Scientist: The target is ribosome-binding factor A from Gammaproteobacteria, which helps the small ribosomal subunit mature.

Target sequence: MPKEFSRTERVGELIQRELSKLIQREIKDPRIGILTISEVRATKDLAYAKVYISMLAKDESEIVAAVKVLNNAAKFLRTQLAKTVKLRKVPELTFLFDKSVTEGPKLVGLIDKAIEQDKKFNEE

Starting binder, a 66-residue minibinder: SIRLLRQYANRFKELLAEIAELDRKATALKAQGKEGSPEYGRIAARGIEVLNMYHATLKSFKRRFL

Modelled complex:
């Protein structure tokens, strides 16, 4: 028998997939850009799920605005999700900005600096 | 190792550059009223793919170095 994923992990993956489709179809607010759900973390009792959002955006404020739109629609999205998933309990949704997306440019800068300093010491 | 750090930095730079390019293209198409066009659809699909690859790379880096 193959190993089974935990129920919370399986529910999180299902929500991630189905909710991405629902948002694209149902939310027509111009503040919603080209976005993905980077992670869904459901509680063990499946009462709550945190939905982490990433979006093509020029700055963080655009992503924050999109997150507000999604949270205002959270009850509607949960209701629609309940129609498409076959779960006994559909968690309450809270949408969050995935702040890790803003760390990439900072990490590149730190890595480049570390590589440059290593070059100086090795004199290659 | 420095080689591995260089690989991650290059990967981040590539993904960030493509994200910026896709955002520019999507914005231009929206300004032309072409949000419903097949071209916009391809940009959006690629944008989602690149965002997913970016998050995967970031997660991989953090697991290895942080």
């Amino acid at each position: 028998m193959p190993k089974e994923f935990s129920r919370t992990e399986r529910v999180g993956e299902l929500i991630q997939r189905e909710l991405s489709k629902l948002i694209q179809r149902e939310i027509k607010d111009p503040r919603i850009g080209i976005l993905t759900i980077s992670e869904v973390r459901a509680t063990k009792d499946l009462a709550y799920a945190k939905v982490y959002i990433s979006m093509l955006a020029k700055d963080e404020s655009e992503i924050v605005a999109a997150v507000k739109v999604l949270n205002n629609a959270a009850k509607f999205l949960r209701t629609q999700l309940a129609k498409t998933v076959k779960l006994r309990k559909v968690p309450e949704l809270t949408f969050l900005f995935d702040k890790s997306v803003t760390e990439g440019p900072k990490l590149v800068g730190l890595i480049d600096k570390a590589i440059e300093q290593d070059k100086k010491f090795n004199e290659e | 190792s420095i080689r591995l750090l260089r690989q991650y930095a290059n990967r981040f730079k590539e993904l960030l550059a493509e994200i910026a390019e896709l955002d520019r293209k999507a914005t231009a198409l929206k300004a032309q009223g072409k949000e419903g066009s097949p071209e916009y659809g391809r940009i959006a699909a690629r944008g989602i793919e690149v965002l997913n690859m970016y998050h995967a790379t970031l997660k991989s880096f953090k697991r290895r170095f942080l």

What is the site like?

Colleague: It spans a target helix bearing L107, V108, I111 and I115, strands bearing T36, S38 and S54, and loops bearing I34 and L56. The binder meets it with two helices. All structures and binding effects here are computed, not measured. Each mutant is compared with the template, the best design so far.

Scientist: Would ordering K to R at position 13, I to Q at 48 and F to K at 61 give me a better binder?

Colleague: No, a far worse one is predicted. R13 keeps the salt bridge to target D112, and Q48 hydrogen-bonds to the backbone of target L35. K61 still reaches target L107 but loses I111. A charge may suit that greasy patch poorly, though the mutations aren't separated.

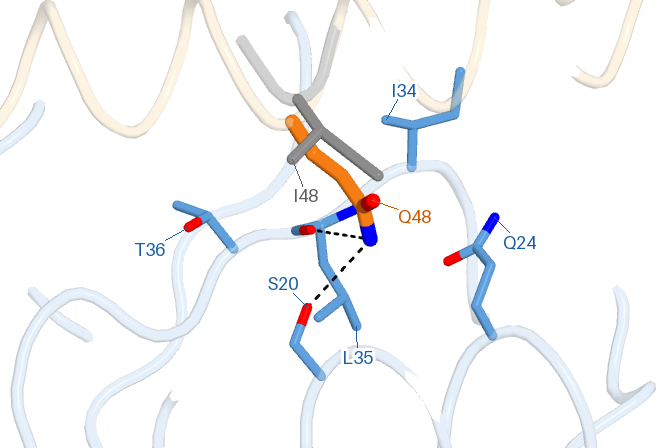
I to Q at 48 near target I34, L35 and T36, with the old side chain gray, the new orange and target residues blue. Dashes in these pictures mark polar contacts in a single prediction; a bond that most other predictions lack is treated as absent in the text.

Scientist: Does I to H at position 2, with I to S at 19 and A to F at 44, leave binding unchanged?

Colleague: Yes, essentially, in the prediction. H2 adds a hydrogen bond to target D118, S19 still touches target L56, and F44 reaches target Q24 as well as I34. Binder N52 loses its hydrogen bond to target T36, so gains and losses may cancel.

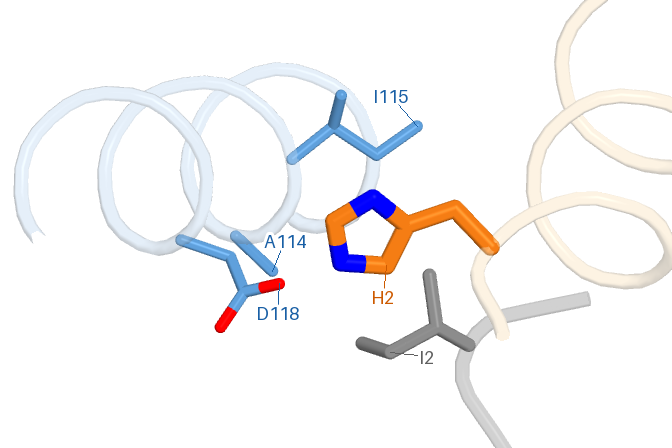
I to H at 2, near target I115 and D118.

Scientist: Will L to E at position 16 and D to F at 23 let the binder engage more strongly?

Colleague: No, about as strongly, by the prediction. E16 meets target P105 as leucine did. F23 lies against target L56, A57 and K58, which aspartate only grazed, but binder Y54 and H55 lose some packing.

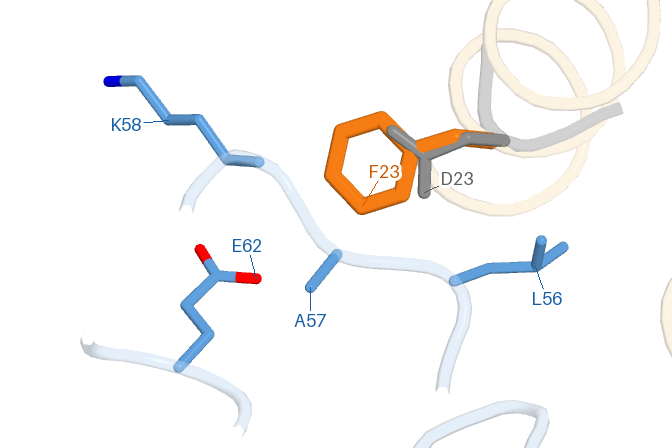
D to F at 23, near target L56, A57 and K58.

Scientist: True or false: F to V at position 12 with L to Q at 58 changes binding very little.

Colleague: False; predicted binding deteriorates. On the target helix, V12 keeps V108 and gains G104 but loses L107. Q58 adds a hydrogen bond to the backbone of target S100, which perhaps cannot repay the lost hydrophobic bulk.

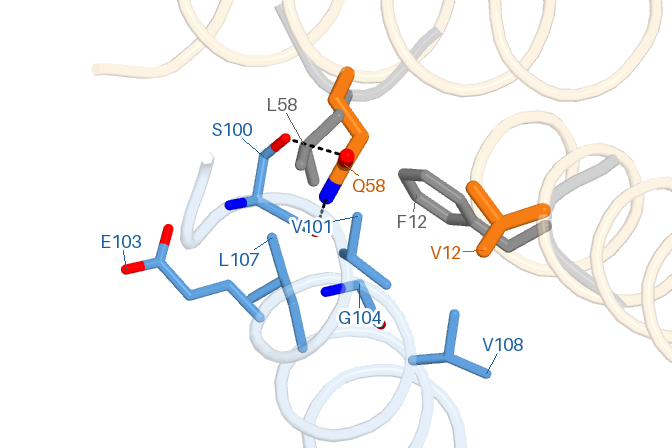
F to V at 12 and L to Q at 58, near target S100, L107 and V108.

Scientist: Does Y to R at position 40 with F to S at 61 improve binding, or is it a liability?

Colleague: It's a predicted liability. R40 touches target I34 as tyrosine did, while S61 hardly reaches the L107 and I111 patch that phenylalanine covered. Both mutants lacking F61 suffer, suggesting the ring matters, although neither isolates it.

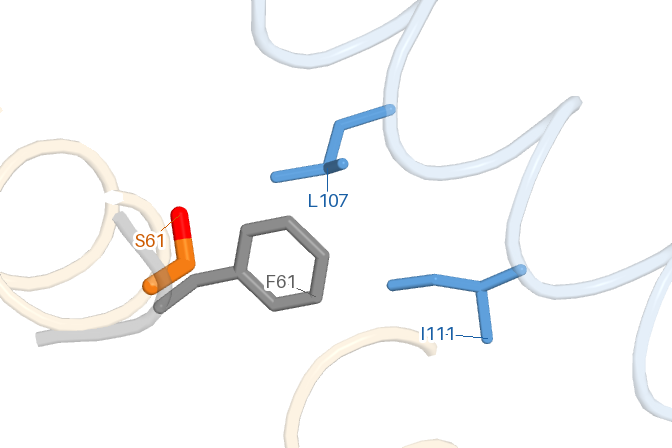
F to S at 61, near target L107 and I111.

Scientist: Would ordering L to T at position 16 give me a better binder?

Colleague: Yes, a better one is predicted, and it becomes the template. Threonine largely gives up leucine's contact with target P105. Elsewhere, binder L5 reaches target I115, and binder Y54 shifts its backbone hydrogen bonding from target V101 and G104 to S100. The binder may settle differently, but the local contacts don't explain the gain.

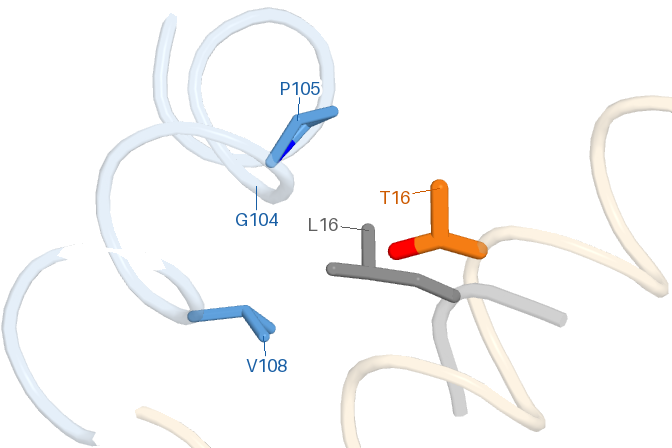
L to T at 16, near target G104, P105 and V108.

Scientist: Does D to N at position 23 with T to Y at 27 leave binding unchanged?

Colleague: No, predicted binding goes up, and both carry forward. N23, in the first helix, adds a hydrogen bond to the backbone of target A57. Where threonine only brushed target K58, Y27 rests against A57, K58 and E62 and hydrogen-bonds to E62. Together they plausibly secure this loop.

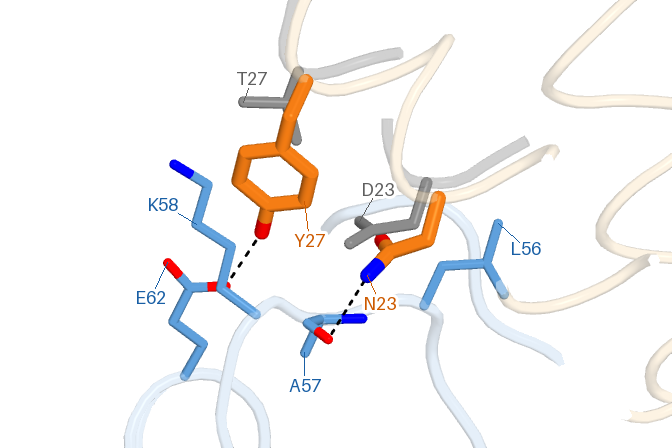
D to N at 23 and T to Y at 27, near target A57, K58 and E62.

Scientist: Will I to K at position 2 and T to K at 16 let the binder engage more strongly?

Colleague: No, less strongly, in the model. K16 reaches target P105, but K2 keeps only target D118 and loses I115. Binder L5 and F12 also lose contacts, suggesting a looser hold on the target's hydrophobic helix face.

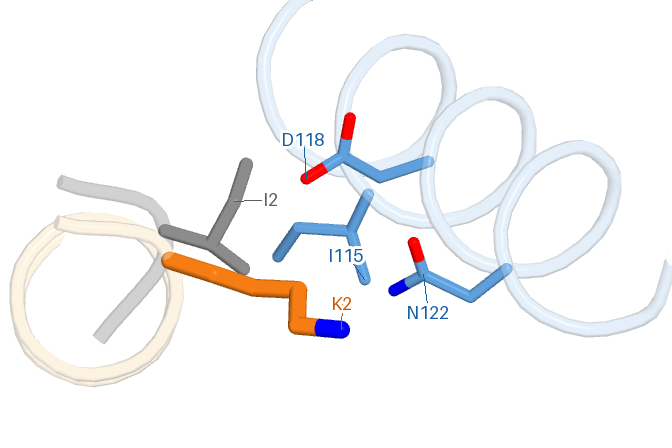
I to K at 2, near target I115 and D118.

Scientist: True or false: K to R at position 13 alone changes binding very little.

Colleague: True, as predicted. Either side chain lays its aliphatic stem against target V108 and pairs its positive tip with D112. The template keeps lysine.

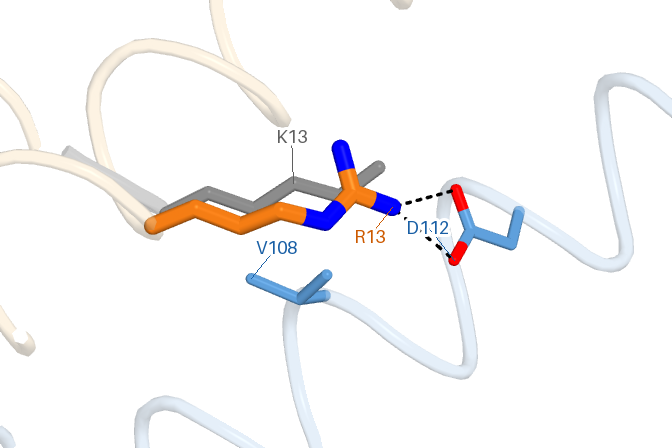
K to R at 13, near target V108 and D112.

Scientist: Does I to L at position 48 improve binding, or is it a liability?

Colleague: A liability, the model says. Leucine sits closer against target I34 and L35, but binder N52 loses packing with target T36, and binder H55 loses a hydrogen bond to target S100. The different branching may disturb the second helix's fit.

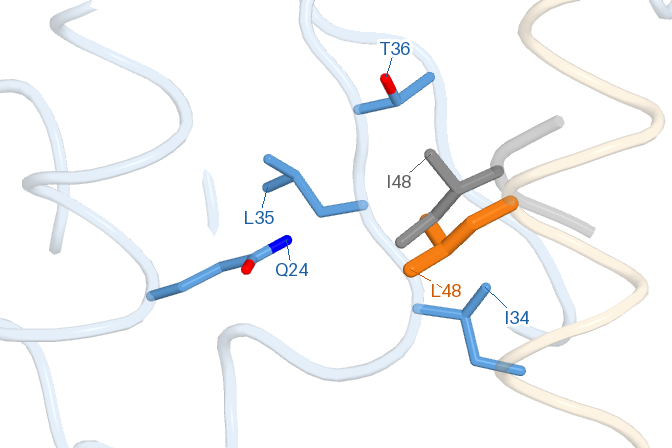
I to L at 48, near target I34, L35 and T36.

Scientist: Would ordering H to L at position 55 give me a better binder?

Colleague: No, expect a far worse one. Histidine lies against target S38 and S54 and hydrogen-bonds to S54 and S100. Leucine touches target S38 and V101 but cannot make those bonds, so it probably mismatches this serine-rich spot.

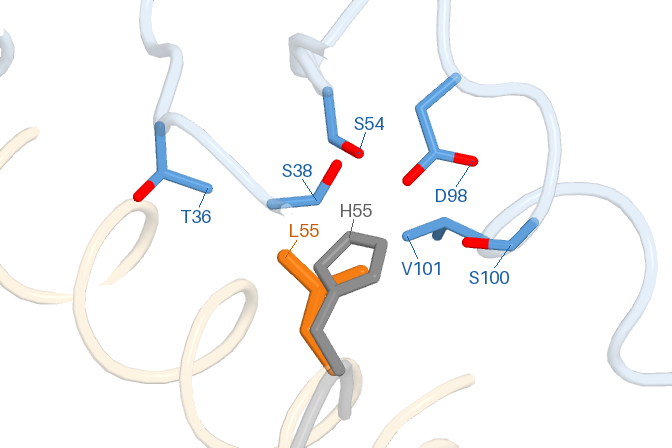
H to L at 55, near target S38, S54 and S100.

Scientist: Does L to T at position 51 leave binding unchanged?

Colleague: No, predicted binding falls sharply. Leucine spans target T36, M55 and L56, while threonine reaches only T36, and binder Y27 loses target E62. A shorter side chain probably leaves this central space underfilled.

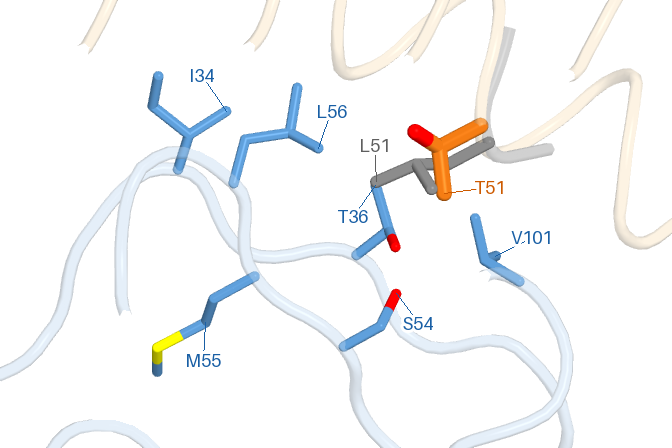
L to T at 51, near target T36, M55 and L56.

Scientist: Will K to R at position 13, Y to T at 27 and G to A at 47 let the binder engage more strongly?

Colleague: No, about as strongly, by the prediction. R13 keeps its pairing with target D112. T27 gives up tyrosine's hold on target A57, K58 and E62, while alanine's added methyl meets target L56. These may offset each other.

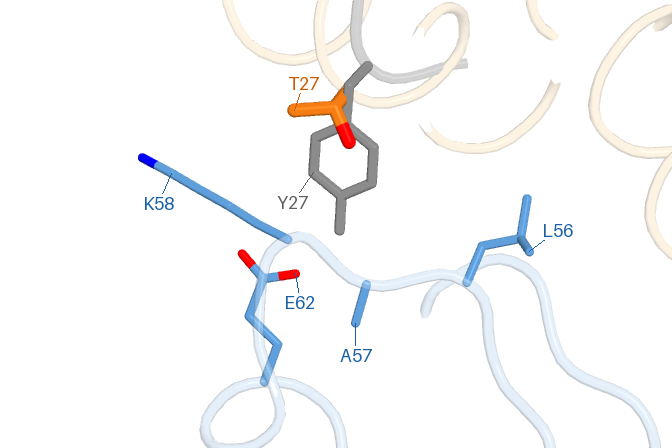
Y to T at 27, near target A57, K58 and E62.

Scientist: True or false: H to Y at position 55 changes binding very little.

Colleague: False; predicted binding deteriorates greatly. Tyrosine keeps the hydrogen bond to target S54 and adds contact with D98 and V101, but loses the bond to S100, as leucine did. Binder L5 and F12 also lose contacts on the target helix. The site seems to need histidine's compact shape and polarity together.

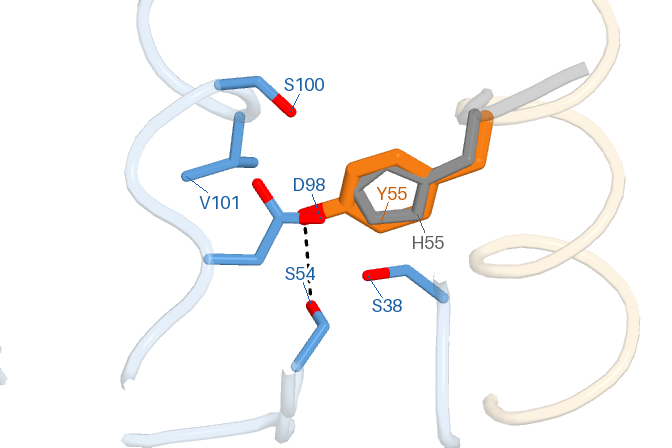
H to Y at 55, near target S54, D98 and S100.

Scientist: Does F to W at position 12 improve binding, or is it a liability?

Colleague: It's a predicted liability. Tryptophan meets the same target residues, L107, V108 and I111, but binder L5, I19 and N23 lose contacts. The larger ring may prop the first helix away.

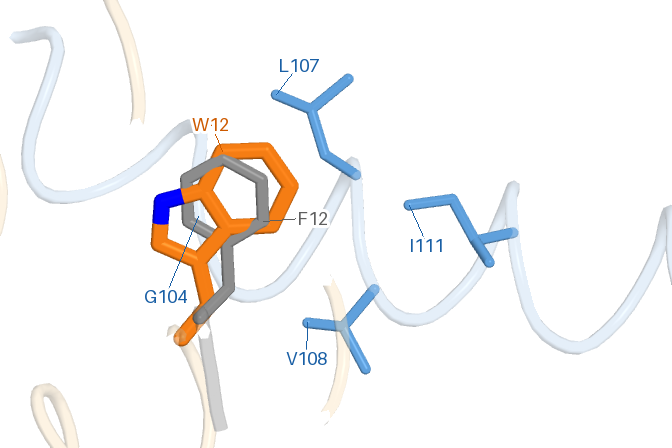
F to W at 12, near target L107, V108 and I111.

Scientist: Would ordering K to R at position 13, T to L at 16 and G to A at 47 give me a better binder?

Colleague: Yes, a better one is predicted, and all three enter the template. R13 keeps target V108 and D112, and A47 meets target L56. Threonine had no steady contact, whereas L16 now meets target V101 and G104 rather than its original P105. Leaving leucine helped earlier, so its value may depend on the surrounding mutations; none earns sole credit.

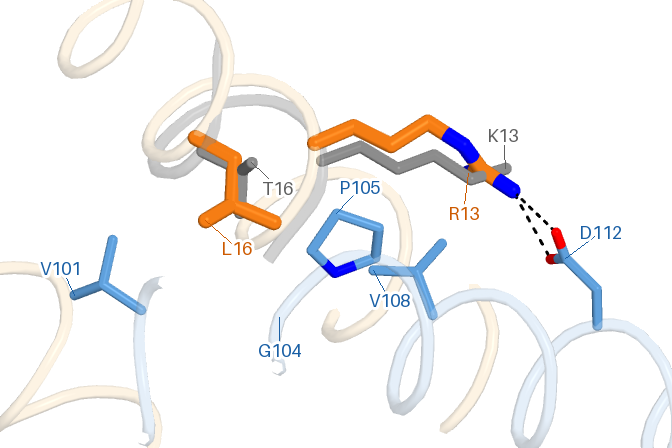
K to R at 13 and T to L at 16, near target V101, G104, V108 and D112.

Scientist: Does F to M at position 12 with L to Y at 22 leave binding unchanged?

Colleague: Yes, predicted binding barely moves. M12 keeps target L107 but loses V108 and I111, and Y22 only skims target L56, as leucine did. The contacts don't explain this tolerance.

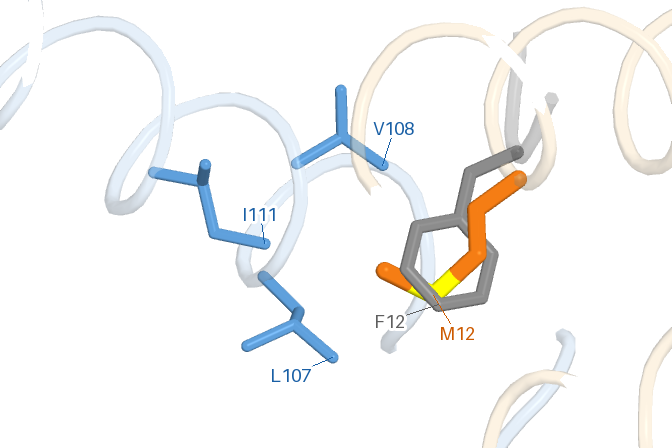
F to M at 12, near target L107, V108 and I111.

Scientist: Will R to P at position 13, I to K at 19 and L to M at 22 let the binder engage more strongly?

Colleague: No, less strongly, in the model. P13 loses the salt bridge to target D112, and proline tends to disrupt helices. K19 brings a charge near hydrophobic target L56 and V101, while M22 stays marginal. Either of the first two could be responsible.

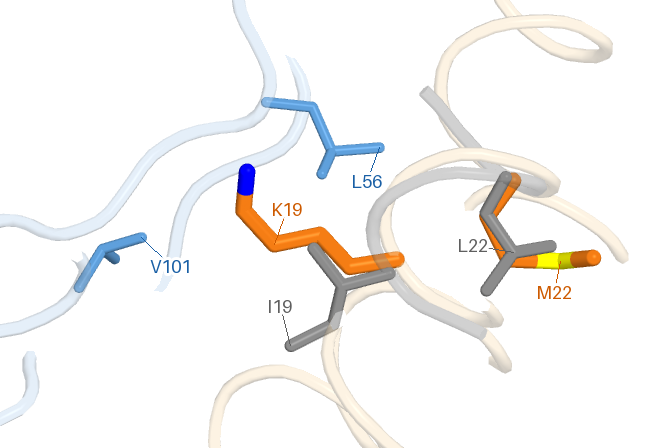
I to K at 19 and L to M at 22, near target L56 and V101.

Scientist: True or false: Y to V at position 27 with L to A at 51 changes binding very little.

Colleague: False; predicted binding deteriorates greatly. V27 keeps only target A57, losing K58 and E62. A51 still touches target T36, but binder A47 and N52 lose their contacts. Shortening position 51 was costly on its own, so it plausibly contributes here.

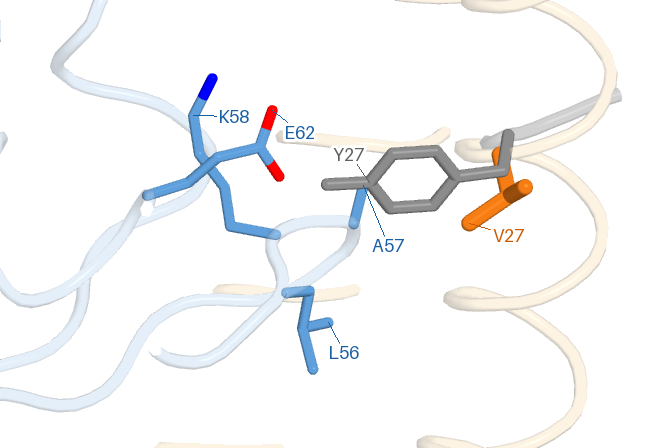
Y to V at 27, near target A57, K58 and E62.

Scientist: Which design is best overall?

Colleague: The template carrying R13, N23, Y27 and A47, with position 16 back at leucine. It is predicted to bind far better than the start, with a confidently modelled interface.

Final sequence: SIRLLRQYANRFRELLAEIAELNRKAYALKAQGKEGSPEYGRIAARAIEVLNMYHATLKSFKRRFL

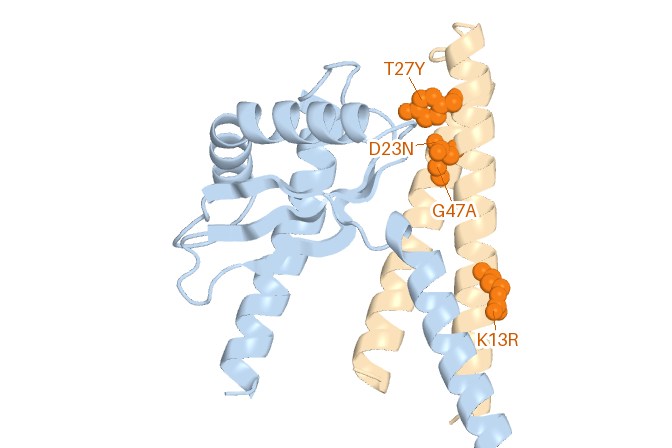
The final complex, target pale blue and binder pale orange, with side chains that differ from the start as orange spheres.

Scientist: So what does this target want from a binder?

Colleague: The predictions favor leucine at binder position 51 beside target T36, and histidine at 55 among the target's serines. They favor hydrophobic cover for the target helix from I2, L5, F12 and F61, although methionine at 12 and histidine at 2 are tolerated in combinations. Lysine or arginine at 13 pairs with target D112. N23 with Y27 suits the loop around target A57, and A47 and L16 help as part of a set.

They argue against shrinking 51, leucine or tyrosine at 55, tryptophan at 12 and leucine at 48. Less certainly, they disfavor polar residues at 61 and proline at 13.